Edits to a nanobody against a bacterial mechanosensitive ion channel

Target, a bacterial mechanosensitive ion channel or a domain of it: MSHRRLKETIGVRYNDFGVVEPIVADIRAMLATHDGIDTTQTLIVNFNAFVPSSLDIMVYTFTKTTVWVTFHEIKQDVLLRIGRIVESHGAEIAFPTQTVYLAQPEEPPEAMRPAAAPPAAR

Starting nanobody, numbered sequentially rather than by an antibody scheme: QVQLVESGGGLVQAGGSLRLSCAASGITIKDLVLAWYRQDPGKQRALVARIYPSGSTKYDDSVKGRFTISRDNAKNTVHLQMNSLKPEDTAVYYCNAYDFGKDRDYWGQGTQVTVSS

Predicted starting complex, target first:
Amino acid sequence: MSHRRLKETIGVRYNDFGVVEPIVADIRAMLATHDGIDTTQTLIVNFNAFVPSSLDIMVYTFTKTTVWVTFHEIKQDVLLRIGRIVESHGAEIAFPTQTVYLAQPEEPPEAMRPAAAPPAAR
Amino acid sequence: QVQLVESGGGLVQAGGSLRLSCAASGITIKDLVLAWYRQDPGKQRALVARIYPSGSTKYDDSVKGRFTISRDNAKNTVHLQMNSLKPEDTAVYYCNAYDFGKDRDYWGQGTQVTVSS
């Protein structure tokens, strides 16, 4: 290829759903002005999945460089800027989570026990 | 050549209102983070209000509910509507534009706001 593809998935916490849309828009704006990014090529930034522990944002763009070492420098720079954008909205990168239901020692209610724990959600 | 030019400052009585404007030239603000900062004598500039390309805003706690930042990408301008002004709002106010992609700040010359009791 004449360009190197940068494709990343950025996961933010479910608690941060209210700021996903502005985070996506601000990442797109950052890439639009980034000197290492070839904005004449495909540039996609979208929220695209609810996964078990995160709200996933796809970032798909191309660097101007074809040099492997320089590509990784640009990739790191882009990832650091994405992190700052996430933090600027009060959001956090997601980490694995579980929802735990604790049973109480008393007479069992007939209809109160789920057959399985629901997926983690807040 | 990038230039940010503030206007709308001046003298106002406590409880009054001002609208600060900042016109950008040599740069398009659409993809930039825009902000108003204030500077008190002998201190560093402090954030008053910020508006992101997304339209999301942040305010210093002391101005929440009184000040409103807005952007007009078509006119390449950013504004600060300052209501219910207090003497402690007296400062030089600076327009700032920040480019996340280039990690570069642009600053205006500042405009004086003076609130008399």
């Amino acid at each position: 290829m004449s360009h190197r593809r940068l494709k990343e998935t950025i996961g933010v916490r479910y608690n941060d759903f209210g700021v996903v849309e502005p985070i996506v828009a601000d990442i797109r704006a950052m890439l639009a002005t980034h000197d290492g990014i070839d904005t004449t090529q495909t540039l996609i930034v979208n929220f695209n999945a609810f996964v078990p522990s995160s709200l996933d944002i796809m970032v798909y763009t191309f660097t101007k460089t074809t040099v492997w070492v320089t590509f990784h420098e640009i990739k790191q720079d882009v990832l650091l800027r994405i992190g700052r954008i996430v933090e600027s909205h009060g959001a956090e990168i997601a980490f694995p989570t579980q929802t735990v239901y604790l049973a109480q020692p008393e007479e069992p209610p007939e209809a109160m026990r789920p057959a399985a724990a629901p997926p983690a959600a807040r | 050549q990038v230039q940010l030019v503030e206007s709308g400052g001046g003298l106002v009585q406590a409880g009054g209102s001002l609208r600060l404007s900042c016109a950008a030239s040599g740069i398009t603000i659409k993809d930039l983070v825009l902000a108003w900062y204030r500077q008190d004598p002998g201190k560093q500039r402090a954030l008053v209000a910020r508006i992101y390309p997304s339209g999301s805003t942040k305010y210093d706690d002391s101005v929440k509910g009184r000040f409103t930042i807005s952007r007009d990408n078509a006119k390449n301008t950013v504004h600060l509507q300052m209501n219910s002004l207090k003497p402690e709002d007296t400062a030089v106010y600076y327009c700032n534009a920040y480019d996340f992609g280039k990690d570069r700040d642009y600053w205006g010359q500042g405009t004086q706001v003076t609130v008399s009791s």

Every structure here, like every gain or loss in binding, is a computed estimate rather than a measurement.

1. In terms of predicted binding, F100G is a large step backward from the baseline, which for now is the starting design. F100, in the binder's CDR3 loop, rests against target M30 and I85 and makes a backbone hydrogen bond to target R81. Glycine removes the whole side chain, and the mutant has no reliable placement on the target, suggesting that the ring is a hydrophobic anchor.

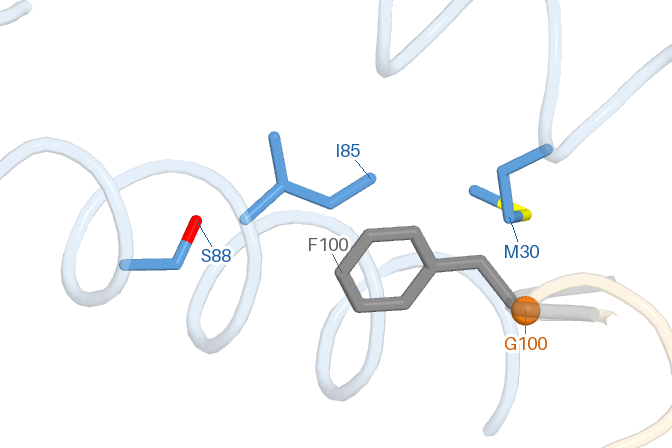
F100G near target M30, I85 and S88, with the old side chain in gray, the new residue in orange and target residues in blue. Each close-up shows one of several predicted models, with close polar atoms joined by dashes; the text follows the consensus of the predictions, so the two can differ.

2. The binder with F100V is predicted to underperform the baseline by a wide margin. Valine keeps the position hydrophobic, yet no dependable bound structure emerges. Its short, branched side chain probably cannot cover target M30 and I85 as the phenyl ring does, so size and shape appear to matter too.

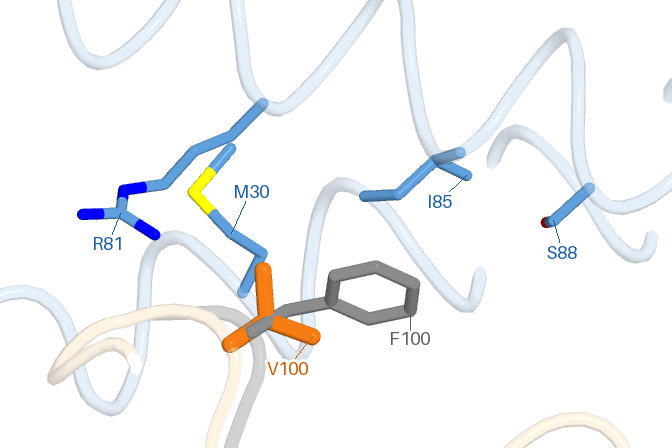
F100V laid onto the baseline pose, with target M30, R81, I85 and S88.

3. The Y98L mutant's predicted affinity sinks far below the baseline's. Binder Y98, in CDR3, only grazes target R81, but with leucine there the binding arrangement becomes uncertain. So slight a contact does not explain the loss; the tyrosine may instead support the shape of its own loop.

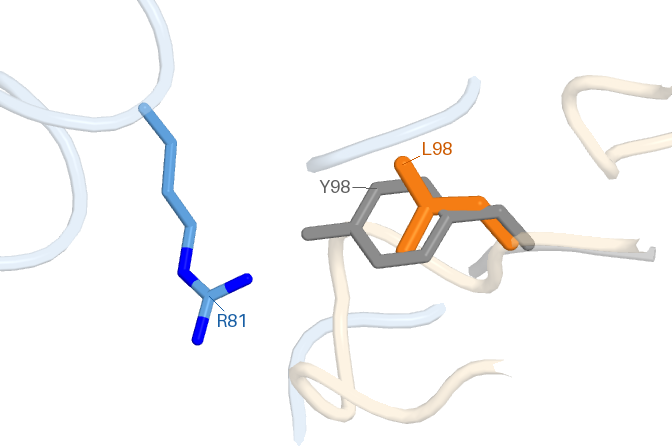
Y98L beside target R81.

4. S56A seems to enhance affinity in the prediction. At this CDR2 position, serine and alanine both just brush target P22 and H89. The new contacts arise elsewhere: binder K58 settles against target H89, and binder F100 against target R84. Losing the hydroxyl may let the surfaces fit a little differently. The edit is carried forward into the baseline.

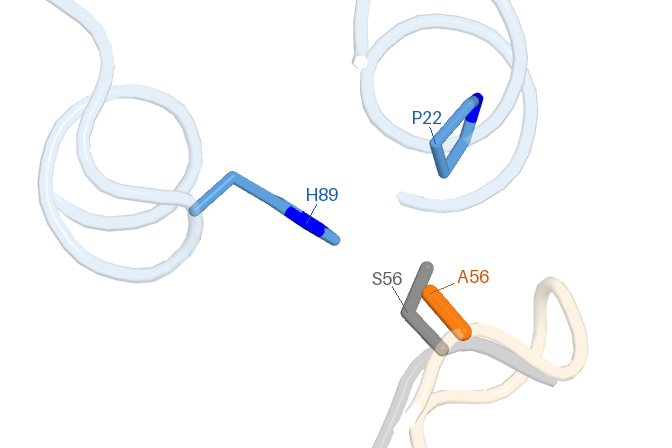
S56A with target P22 and H89.

5. By the model's reckoning, the P53K mutant is a much weaker binder than the new baseline. P53, in CDR2, sits against target A29, whereas the lysine mutant cannot be placed with confidence. Proline is compact and restrains the backbone, so a long, charged replacement could crowd the target helix, loosen the loop, or both.

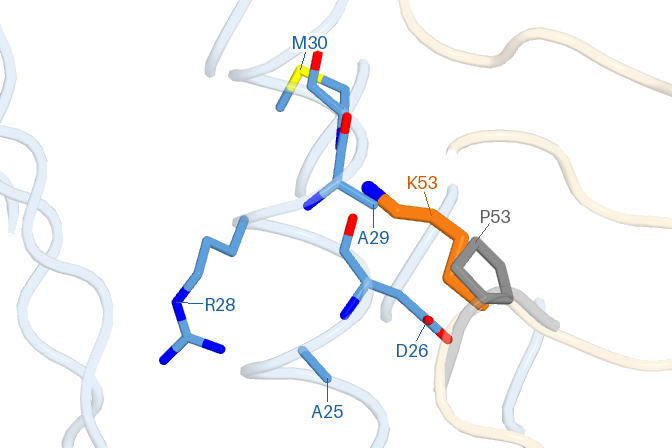
P53K laid onto the baseline pose, near target A25, D26, R28, A29 and M30.

6. For computed binding, S54T is a major setback from the baseline. S54, in CDR2, lies against target P22 and hydrogen-bonds to target D26 through both backbone and side chain. Threonine retains a hydroxyl, but the mutant yields no convincing complex. The added methyl group may not fit where the hydroxyl has to approach the carboxylate.

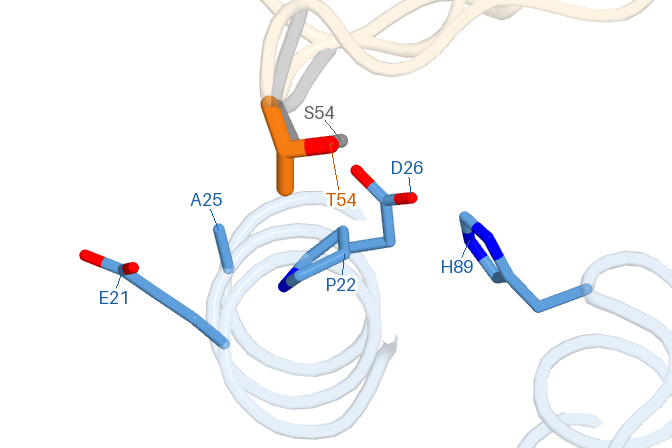
S54T superimposed on the baseline pose, near target P22, A25 and D26.

7. The binder with F100Y is expected to fall far short of the baseline. Tyrosine keeps the packing with target M30 and I85 and the backbone hydrogen bond to R81. It loses its contact with target R84, while gaining one with D26 and a hydrogen bond to S88. These contacts do not readily explain the drop, though burying a hydroxyl may cost more than the new bond returns.

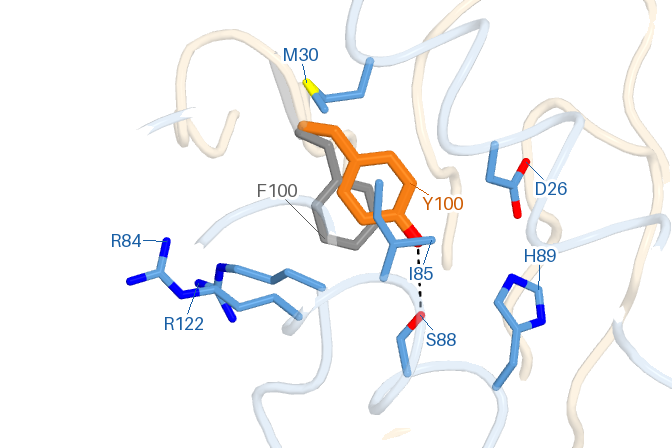
F100Y among target D26, M30, R84, I85 and S88.

8. The Y52W mutant's modelled affinity drops far beneath that of the baseline. Y52, in CDR2, lies across target D26, S88 and H89 and hydrogen-bonds to the backbone of S88. With tryptophan, no well-defined binding mode appears. The position remains aromatic, but the double ring may be too bulky for this space.

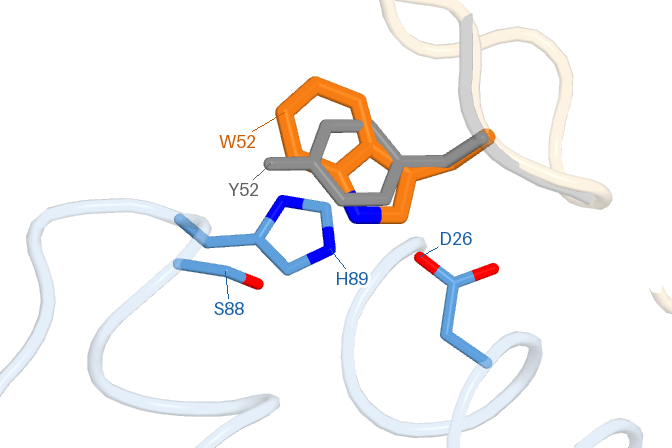
Y52W laid onto the baseline pose, with target D26, S88 and H89.

9. Y52E seems to diminish predicted affinity sharply. The tyrosine's contacts with target D26, S88 and H89 give way to a complex too uncertain to interpret. Glutamate would bring a negative charge close to the target's acidic D26, making repulsion a plausible cause.

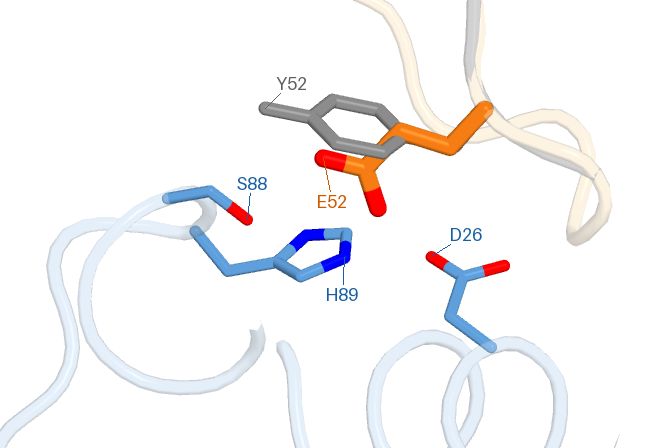
Y52E superimposed on the baseline pose, with target D26, S88 and H89.

10. As modelled, the D103N mutant is a far weaker binder than the baseline. D103, in CDR3, makes only glancing contact with target R81 and R84, and asparagine keeps just the first. Binder K58 also loses its hydrogen bond to the backbone of target S88. A negative charge may help near two arginines even without a salt bridge, since electrostatic attraction reaches beyond direct contact.

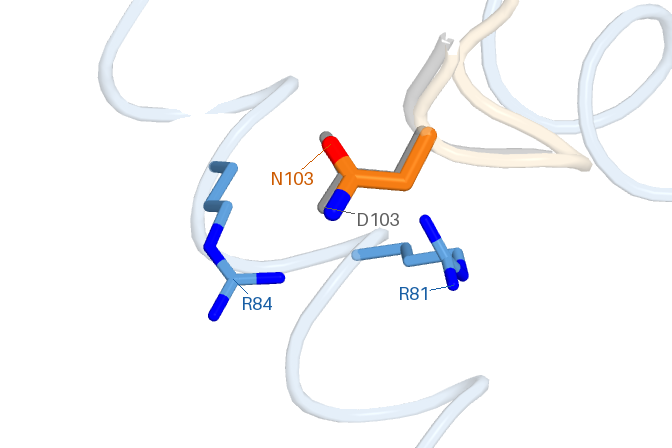
D103N near target R81 and R84.

11. In predicted binding, Y98E is a long step down from the baseline. Binder Y98 has no consistent target contact in this baseline, yet glutamate leaves the nanobody's placement unresolved. Contacts offer no explanation. Taken with Y98L, the result suggests that the tyrosine has a structural role within the binder.

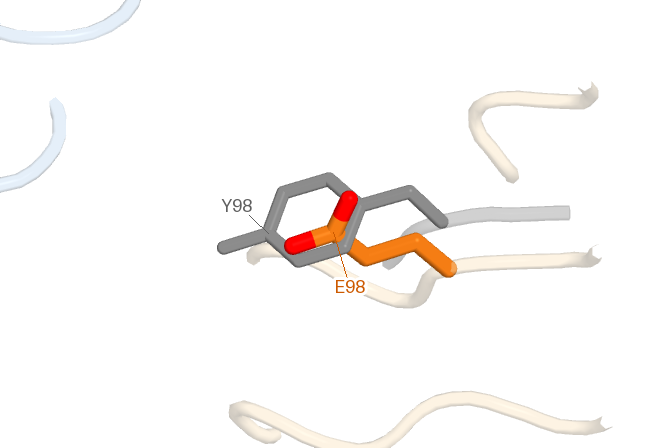
Y98E, with no target residue close enough to be drawn.

12. The binder with K102P trails the baseline badly in the prediction. K102, in CDR3, forms a salt bridge with target D35 and a hydrogen bond to the backbone of target T33. The proline mutant gives no trustworthy complex. Proline both removes the charge and constrains the backbone, and this mutant cannot separate the two effects.

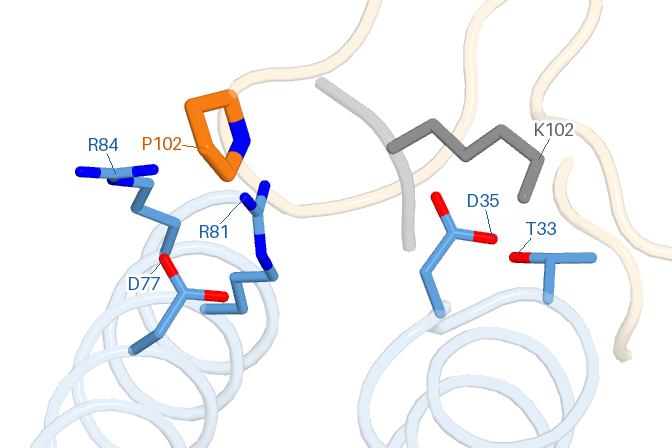
K102P laid onto the baseline pose, with target residues including T33, D35 and R81.

13. The D103F mutant's computed affinity falls far below the baseline's. A bulky, nonpolar ring replaces the aspartate that skims target R81 and R84, and the bound arrangement is left in doubt. Phenylalanine and asparagine differ greatly in size, but both remove the negative charge, which supports the inference that charge matters here.

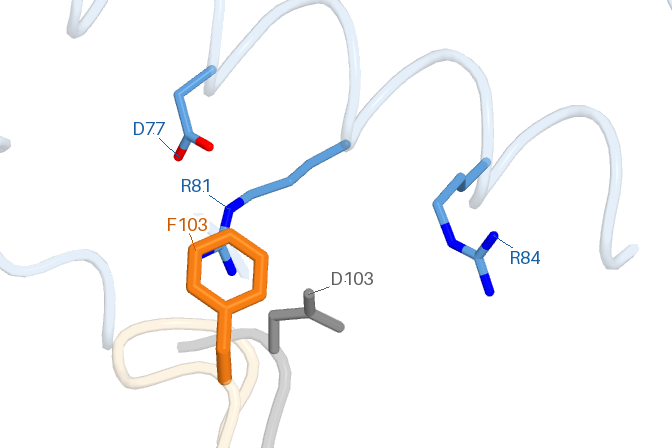
D103F near target D77, R81 and R84.

14. G101V appears to cut modelled affinity severely. G101, in CDR3, lightly touches target M30, T33, H34 and R81, while the valine mutant finds no settled position. Glycine may be needed because there is little room for a side chain, or because the loop takes a turn that valine disfavors.

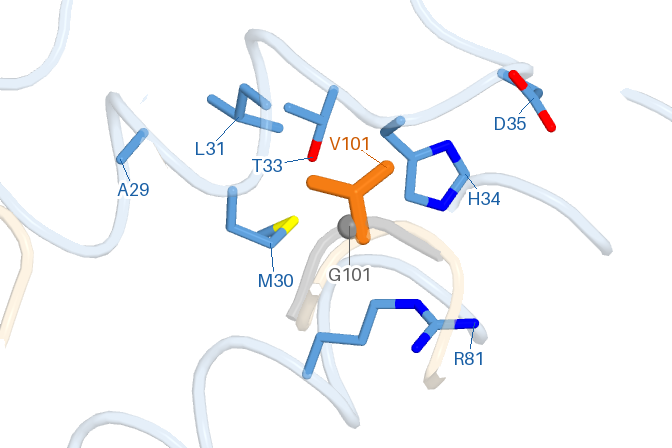
G101V superimposed on the baseline pose, near target M30, T33, H34 and R81.

15. The model rates the S54I mutant a much poorer binder than the baseline. Isoleucine lacks the hydroxyl that bonds to target D26 and adds bulk beside target P22, and no credible bound structure results. Since threonine keeps a hydroxyl and also fares poorly, a shared explanation is that this position has no room for a branched side chain.

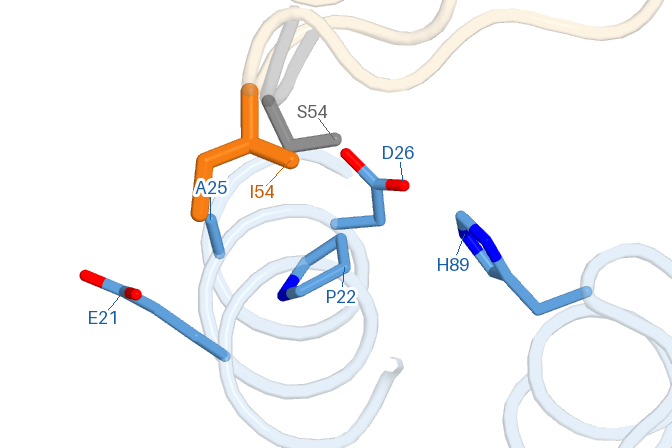
S54I laid onto the baseline pose, near target P22, A25 and D26.

16. In terms of predicted binding, D31N is an improvement over the baseline. At this CDR1 position, asparagine rests against target A29 and T33 just as aspartate does, so the contacts do not account for the gain. A neutral amide may be easier than a carboxylate to bury against these uncharged residues. D31N joins S56A in the baseline.

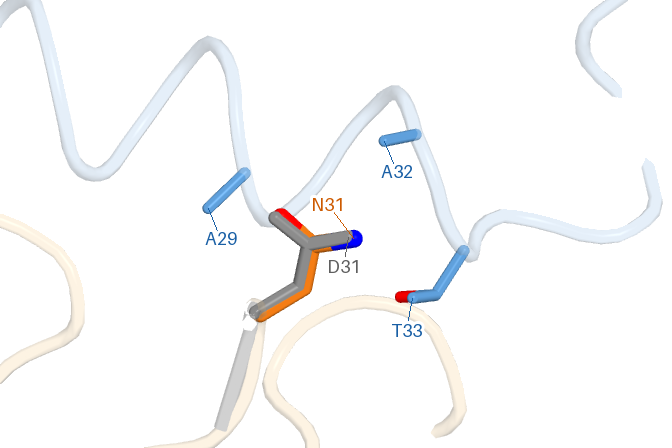
D31N with target A29, A32 and T33.

17. The binder with Y52M is predicted to outbind the baseline. Methionine stays against target D26 but gives up the tyrosine's contacts with target S88 and H89. Binder K58 also loses its hold on those two residues, while binder R50 gains a hydrogen bond to the backbone of target S88. A flexible, uncharged side chain may allow a better fit than the tyrosine, without the bulk of tryptophan or the charge of glutamate. The edit is kept.

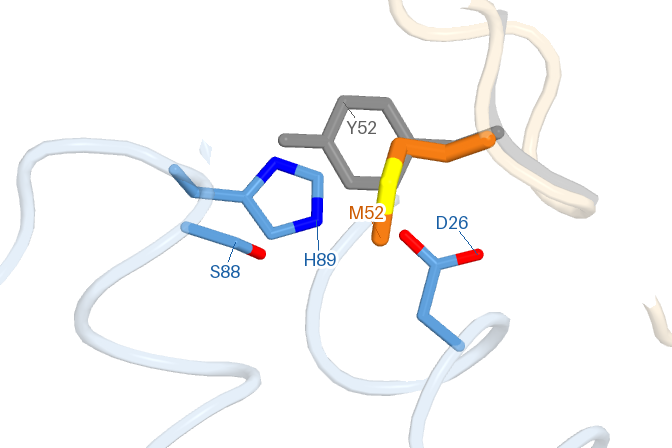
Y52M with target D26, S88 and H89.

The best design overall combines D31N, Y52M and S56A. It is predicted to bind far better than the starting nanobody, and its interface is modelled with confidence.

Final sequence: QVQLVESGGGLVQAGGSLRLSCAASGITIKNLVLAWYRQDPGKQRALVARIMPSGATKYDDSVKGRFTISRDNAKNTVHLQMNSLKPEDTAVYYCNAYDFGKDRDYWGQGTQVTVSS

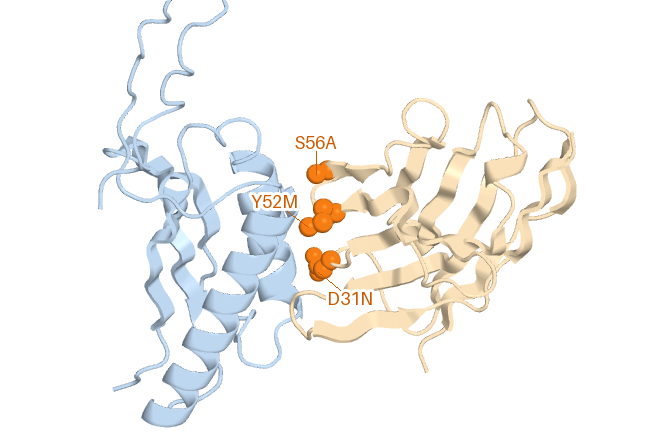
The whole final complex, with the target in pale blue, the binder in pale orange and the side chains that differ from the start as orange spheres.

Against this target, the predictions favor a CDR3 that presents phenylalanine at binder position 100 to target M30, R84 and I85, with a backbone hydrogen bond to R81. Around it they favor glycine at 101, lysine at 102 to pair with target D35, and aspartate at 103 near the target's R81 and R84. Binder D99 hydrogen-bonds to target T33, though no edit tests its importance. Binder Y98 is favored despite making little or no contact.

In the binder's CDR2, the predictions favor proline at 53 against target A29 and serine at 54 for hydrogen bonds to target D26. Position 52 does best with flexible, neutral methionine, with binder R50 then bonding to the backbone of target S88, and position 56 does better with alanine than with serine. In CDR1, neutral asparagine at 31 is preferred against target A29 and T33.

The predictions disfavor shrinking or hydroxylating the binder's F100, adding bulk at 53, 54 or 101, placing tryptophan or glutamate at 52, putting proline at 102, and removing the charge at 103. They also counsel caution with edits that look conservative, since one added methyl or hydroxyl group at a close-fitting position can bring a large computed loss.